Designing a minibinder against a bacterial SMI1/KNR4 family protein

Our target was a bacterial protein of the SMI1/KNR4 family, or possibly one domain of it. Its site ran across helices, strands and loops, and combined nonpolar side chains with acidic ones and exposed backbone.

The target sequence: MNKVELKQLLISSGVPKDLFSLDGGLPNESLCLNNADGIWEVYYSERGMKSQLQKFTSEEEACNYFYKNVLELLS

The starting binder, 70 residues long: NNHMTRPERKAQKTRQIAQIRQFMKNFVKKLAMLKAMGKGAKIMKKMSILKRVHRKLNKILQAKMRELAQ

The binder began with two helices against the site. Helix 1 lay on the target's loop from Gly14 to Pro16 and on the end of its chain, Glu72 to Ser75. Helix 2 covered the target's Leu19 and Tyr44 and reached its acidic Asp18, Glu29 and Glu46.

All structures and binding effects here were computed, not measured, and may be mistaken. A script chose the substitutions, and each design was made from, and compared with, the best so far, which we called the incumbent.

1. We began with N26S, V53G and I60F, and the predicted effect was strongly negative. The binder's Val53 had rested against the target's Leu19, Tyr44 and Leu73, its Ile60 against Pro16 and Asp18, and its Asn26 had hydrogen-bonded to the backbone of target Leu74. The variant could not be placed reliably. Glycine removes a side chain and tends to loosen a helix, which made V53G a plausible culprit, though it was not tested alone.

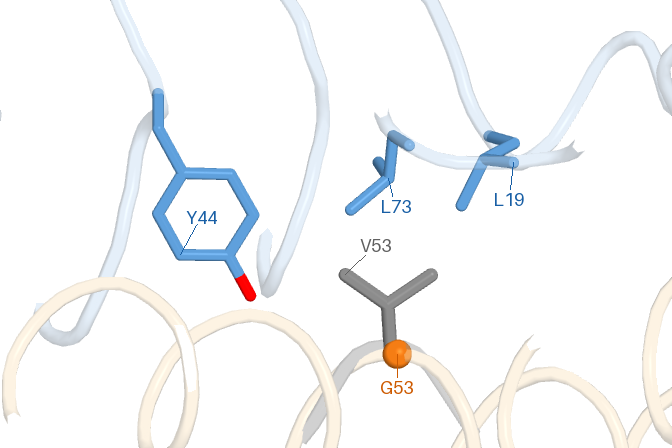
V53G beside target Leu19, Tyr44 and Leu73, with the old side chain in gray, the new residue in orange and the target's residues in blue. The close-ups each come from a single predicted structure, whose polar contacts are dashed; the text goes by what most predictions agree on, which may be fewer bonds.

2. With N26L, R52H and K56S, the design was far less likely to bind, by the model. On helix 2, Arg52 had formed salt bridges with the target's Glu29 and Glu46, while Lys56 had hydrogen-bonded to the target backbone at Asp18, Asn28 and Glu29. No dependable arrangement emerged afterward. Histidine is mostly neutral and serine is short, so the binder probably lacked the charge and reach suited to this acidic patch.

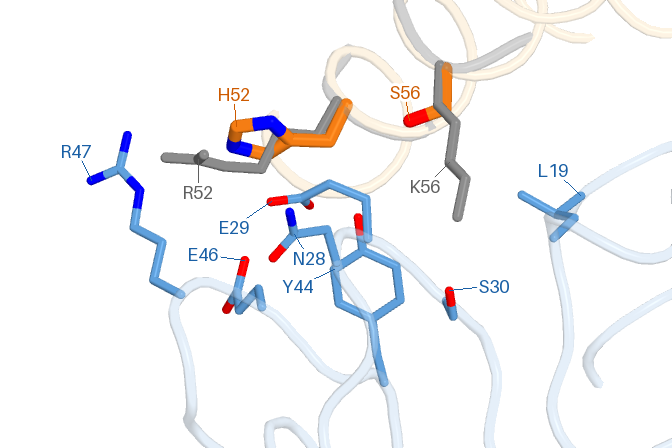
K56S and R52H near target Asn28, Glu29, Glu46 and Arg47.

3. Next came I20W, R52K and V53A, which were expected to hurt badly. The binder's Ile20 had sat on target Pro16, and the new complex was too uncertain to inspect. Lysine preserved the charge at binder position 52, but tryptophan may have crowded the target loop, and alanine may have underfilled the nonpolar space that valine had occupied.

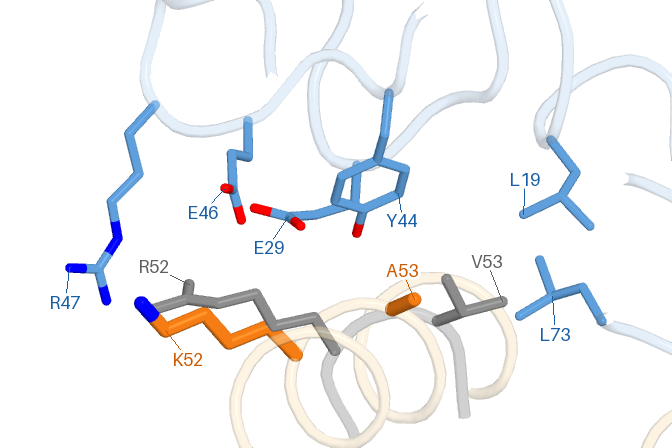
R52K and V53A with target Leu19, Glu29, Tyr44, Glu46 and Leu73.

4. Under N26R and L57I, the modelled interface deteriorated sharply. The binder's Arg26 only grazed target Leu74, losing the asparagine's backbone hydrogen bond and its contact with target Ser75. Binder residue 57 moved from the target's Pro16 to Leu19, and binder Val53 lost touch with target Leu73. Branching closer to the backbone may have altered how helix 2 sat, although the missing hydrogen bond could also have mattered.

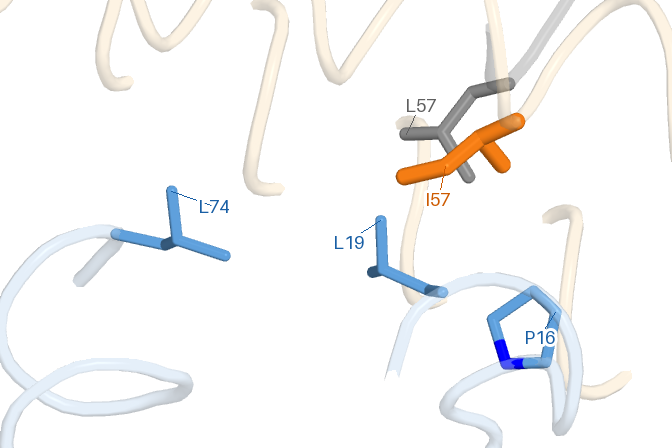
L57I with target Pro16, Leu19 and Leu74.

5. The combination of F23E, K30T and R52Q had a large negative predicted effect. The binder's Phe23 had covered the target's Gly14, Val15 and Leu74, and its Lys30 had hydrogen-bonded to the target backbone at Glu72 and Ser75. With no trustworthy placement, we could only infer the cause: a carboxylate suits a nonpolar patch poorly, threonine has little reach, and glutamine cannot form salt bridges.

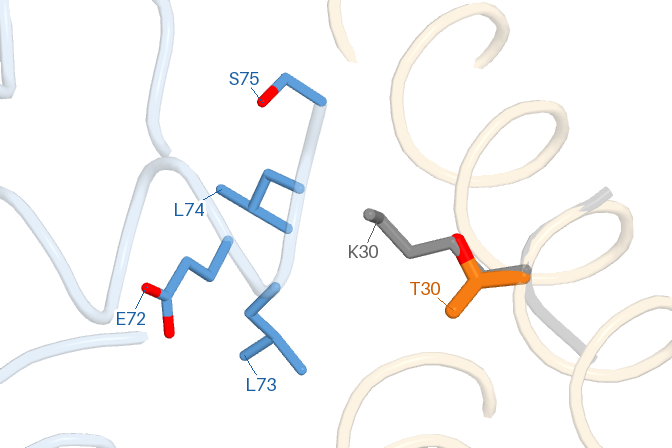
K30T beside target Glu72, Leu73, Leu74 and Ser75.

6. With L50G, R52K and K56R, the design was far more likely to bind, by the model, and it became the incumbent. The binder's Lys52 kept the salt bridge to target Glu46, gave up the one to Glu29, and lay against Tyr44. Its predecessor had been close to the target's Arg47, so some repulsion may have been relieved. Binder Arg56 hydrogen-bonded to the target backbone at Asp18 and Glu29, while Gly50 made no lasting contact where leucine had brushed target Leu73. The whole binder also shifted, bringing its Phe27 onto target Leu71 and its Leu31 onto Leu73, while its Phe23 and Asn26 lost contacts with target Leu74. No single substitution could claim the gain, and all three were carried forward.

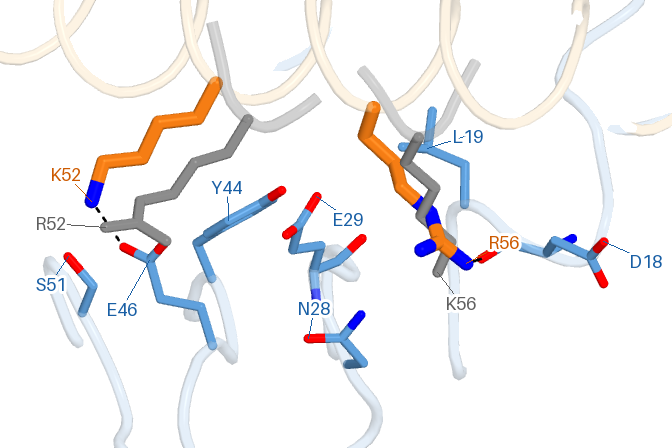
K56R and R52K with target Asp18, Leu19, Glu29, Tyr44 and Glu46.

7. For I49L and R56K, the predicted effect was roughly neutral, and the incumbent stayed. The binder's Leu49 held on to target Tyr44 but lost the isoleucine's contact with Gln52. Its Lys56 still lay on the target's Leu19 and Glu29, with a backbone hydrogen bond moving from Asp18 to Asn28. Either long, positive side chain seemed workable at position 56, unless the substitutions had offset each other.

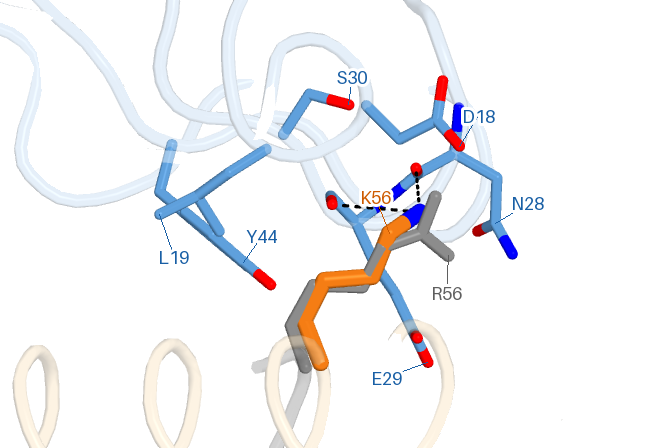
R56K among target Asp18, Leu19, Asn28 and Glu29.

8. The pair Q19V and L57H was expected to hurt a great deal. The binder's Gln19 had scarcely reached target Gly14, whereas its Leu57 had nestled against Pro16 and Leu19. The model could not settle on a bound structure. A polar ring on that nonpolar surface seemed the likelier problem, though the two substitutions were not separated.

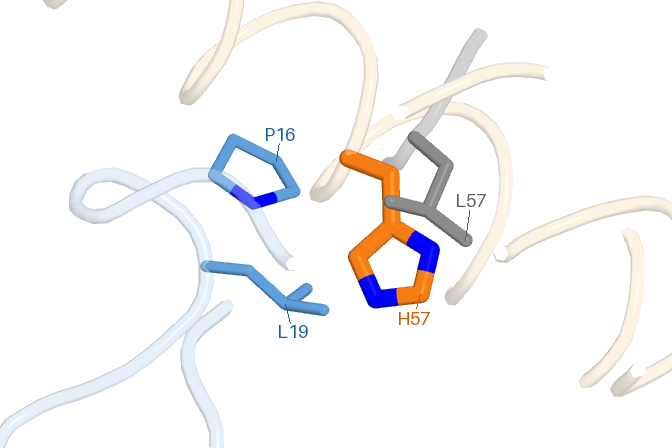
L57H next to target Pro16 and Leu19.

9. After F27M and M33V, the design was about as likely to bind as before, by the model, and neither was kept. The binder's Met27 touched the target's Leu73 and Leu74, where phenylalanine had touched Leu71 and Leu73. Binder residues 33 and 34 came away from target Leu74, but Phe23 and Asn26 regained their hold on it. Helix 1 had apparently traded one set of contacts for a comparable one.

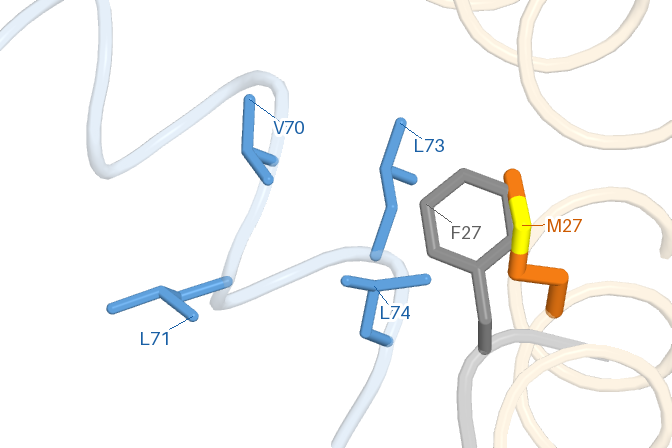
F27M with target Val70, Leu71, Leu73 and Leu74.

10. Then came M33F, K52Y and V53Y, and the modelled interface deteriorated severely. In the incumbent, Met33 had touched target Leu74, Lys52 had paired with target Glu46, and Val53 had fitted against target Leu19 and Leu31. No credible complex remained. Tyrosine at position 52 removed the charge, and at position 53 it was probably too large for the space.

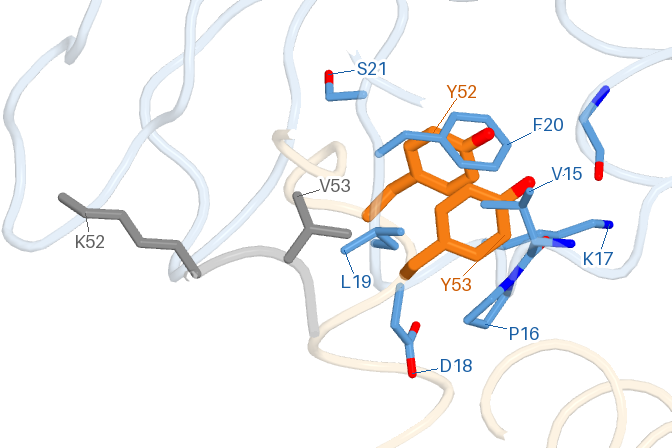
V53Y and K52Y with target Leu10 and the stretch from Val15 to Ser21.

11. I20M together with I60F gave a strongly negative predicted effect. Both binder isoleucines had leaned on target Pro16, with Ile60 also meeting Asp18 and Leu19, and the variant's position was uncertain. I60F had also appeared in the first design, hinting that a bulky ring fitted poorly there, but it had company both times.

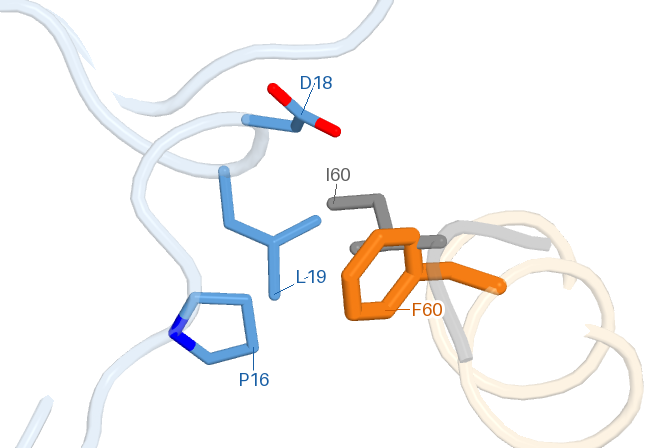
I60F beside target Pro16, Asp18 and Leu19.

12. The substitutions F27V, I49S and L57V left the design far less likely to bind, by the model. The binder landed in a different orientation. Its residue 27 left the target's Leu71 and Leu73 for Leu9, residue 49 left Tyr44 and Gln52 and merely brushed Ser12, and residue 57 lost Pro16 and Leu19. Shrinking these nonpolar side chains together probably removed too much of what held the helices in place.

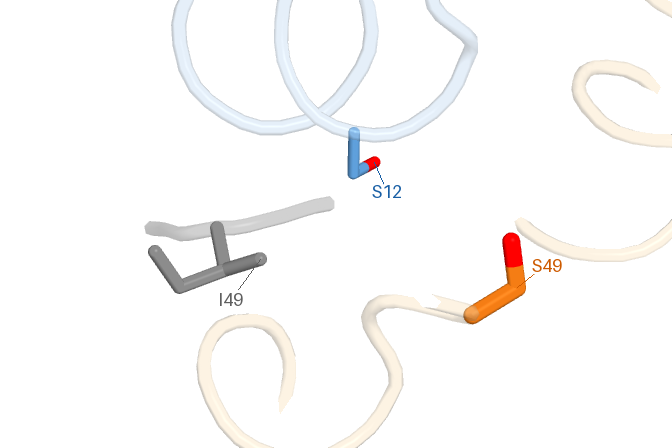
I49S with target Ser12, the earlier binder superimposed on the new orientation.

13. K30Y, L34V and K59R were expected to hurt considerably. The binder's Lys30 and Leu34 had lain against the target's Leu73 and Leu74, and its Lys59 had formed a salt bridge with target Glu29. The new contacts could not be read with confidence. Since arginine kept the charge, suspicion fell more on helix 1, where a ring had replaced a flexible chain and a leucine had been shortened.

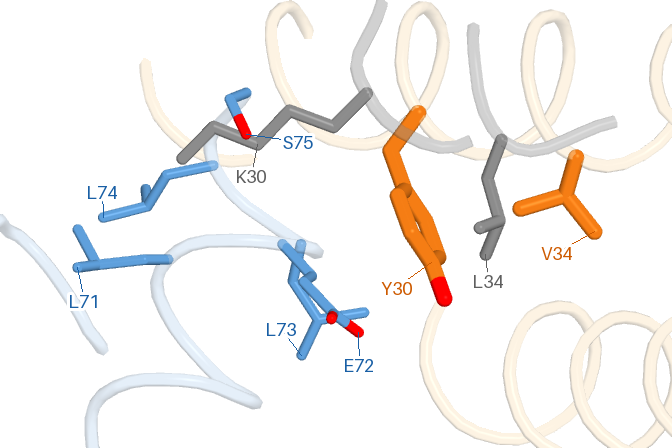
K30Y and L34V along target Leu71 through Ser75.

14. When K30Y came with R56K and I60K, the predicted effect was heavily negative. The model offered no firm placement. Lysine at binder position 56 had been tolerated in design 7, which pointed toward the other substitutions. Tyrosine may have crowded the end of the target chain, or the charged Lys60 may have replaced isoleucine poorly on the target's Pro16 and Leu19, despite the nearby Asp18.

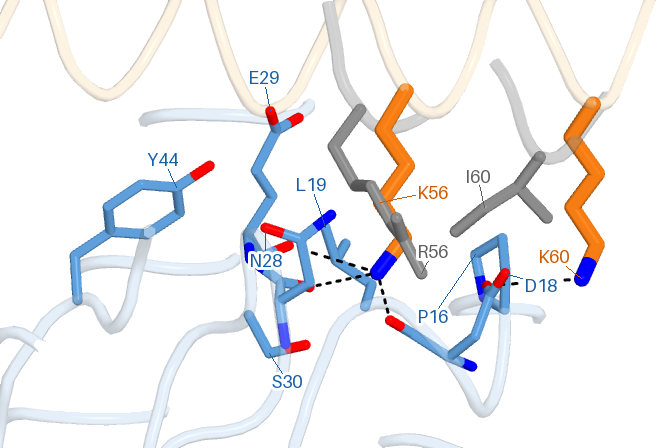
R56K and I60K with target Pro16, Asp18, Leu19 and Glu29.

15. With F23Y, F27S and K45Y, the modelled interface deteriorated greatly. New hydrogen bonds did form, from binder Tyr23 to the backbone of target Ser13 and from binder Tyr45 to target Tyr65. But the binder's Ser27 hardly reached the target's Leu73 and Leu74, and its Leu31, Met33 and Leu34 came off that same patch. The added polar contacts apparently could not make up for the lost nonpolar packing.

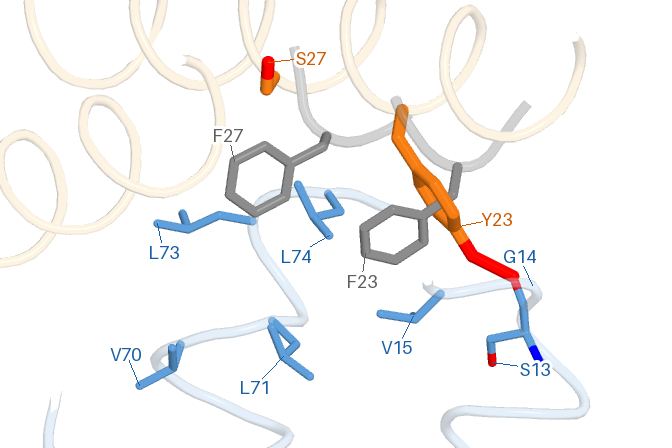
F23Y and F27S with target Ser13, Gly14, Val15, Leu71, Leu73 and Leu74.

16. With F27I and I49L, the modelled interface improved, and both were carried into a new incumbent. The binder's Ile27 lay on the target's Leu73 and Leu74, leaving Leu71, and its Leu49 kept target Tyr44 while exchanging Gln52 for Leu73. Binder Gln19 returned to target Gly14, and binder Phe23 and Asn26 to Leu74, although the binder's Lys30 and Leu31 lost contacts. I49L had been part of a neutral design, and a similar rearrangement of helix 1 had been neutral in design 9. The gain may therefore have come from isoleucine's shape, or from both side chains meeting target Leu73 together.

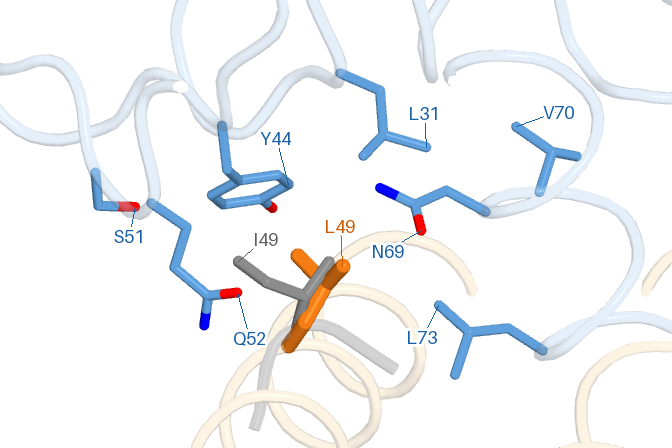
I49L among target Leu31, Tyr44, Gln52 and Leu73.

17. For K30R, L49I and R56N, the predicted effect was sharply negative. The binder's Lys30 had only skimmed target Glu72, its Leu49 had spanned Tyr44 and Leu73, and its Arg56 had bonded to the target backbone at Asp18 and Glu29. The variant had no convincing bound position. Earlier incumbents had managed with Ile49, so the short, uncharged Asn56 was the leading suspect, though an unproven one.

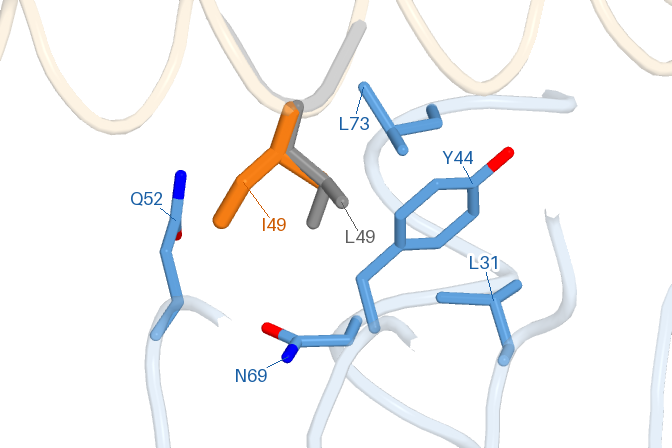
L49I with target Leu31, Tyr44, Gln52, Asn69 and Leu73.

The best design overall was design 16, which carried F27I, I49L, L50G, R52K and K56R. By the model, it was far more likely to bind than the start, and its interface was predicted with confidence.

Its sequence: NNHMTRPERKAQKTRQIAQIRQFMKNIVKKLAMLKAMGKGAKIMKKMSLGKKVHRRLNKILQAKMRELAQ

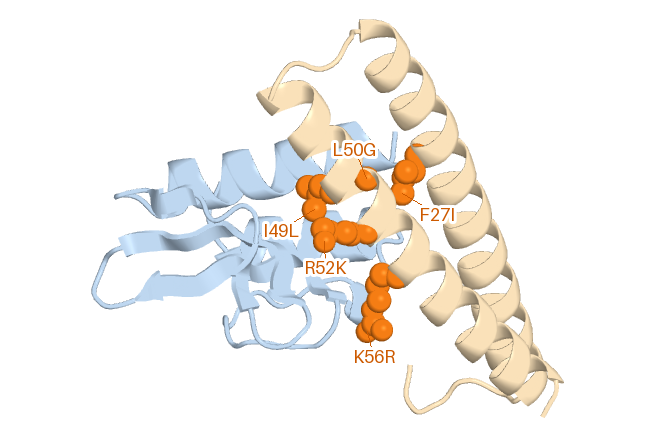
The whole final complex, with the target in pale blue, the binder in pale orange and the side chains that differed from the start as orange spheres.

So what did this target want from a binder? The predictions favored well-fitted nonpolar side chains on both helices. On helix 1, that meant Ile20 on target Pro16, Phe23 across target Gly14, Val15 and Leu74, and a sizeable nonpolar residue at position 27, isoleucine in the best design, on target Leu73 and Leu74. On helix 2, it meant Leu49 on target Tyr44 and Leu73, a compact Val53 on target Leu19, Leu31 and Leu73, and Leu57 and Ile60 over target Pro16 and Leu19.

Around that core, the predictions favored long, positive side chains. The binder's Lys46, Lys52 and Lys59 paired with the target's Glu72, Glu46 and Glu29, respectively, and arginine, or perhaps lysine, at position 56 reached the target backbone. The binder's Asn26 added a hydrogen bond to the backbone of target Leu74.

The predictions disfavored designs that put tiny or polar residues in the nonpolar core, placed aromatic rings at binder positions 53 or 60, or removed the charge at 52 or 56. Because every substitution came with others, these preferences remained inferences from combinations.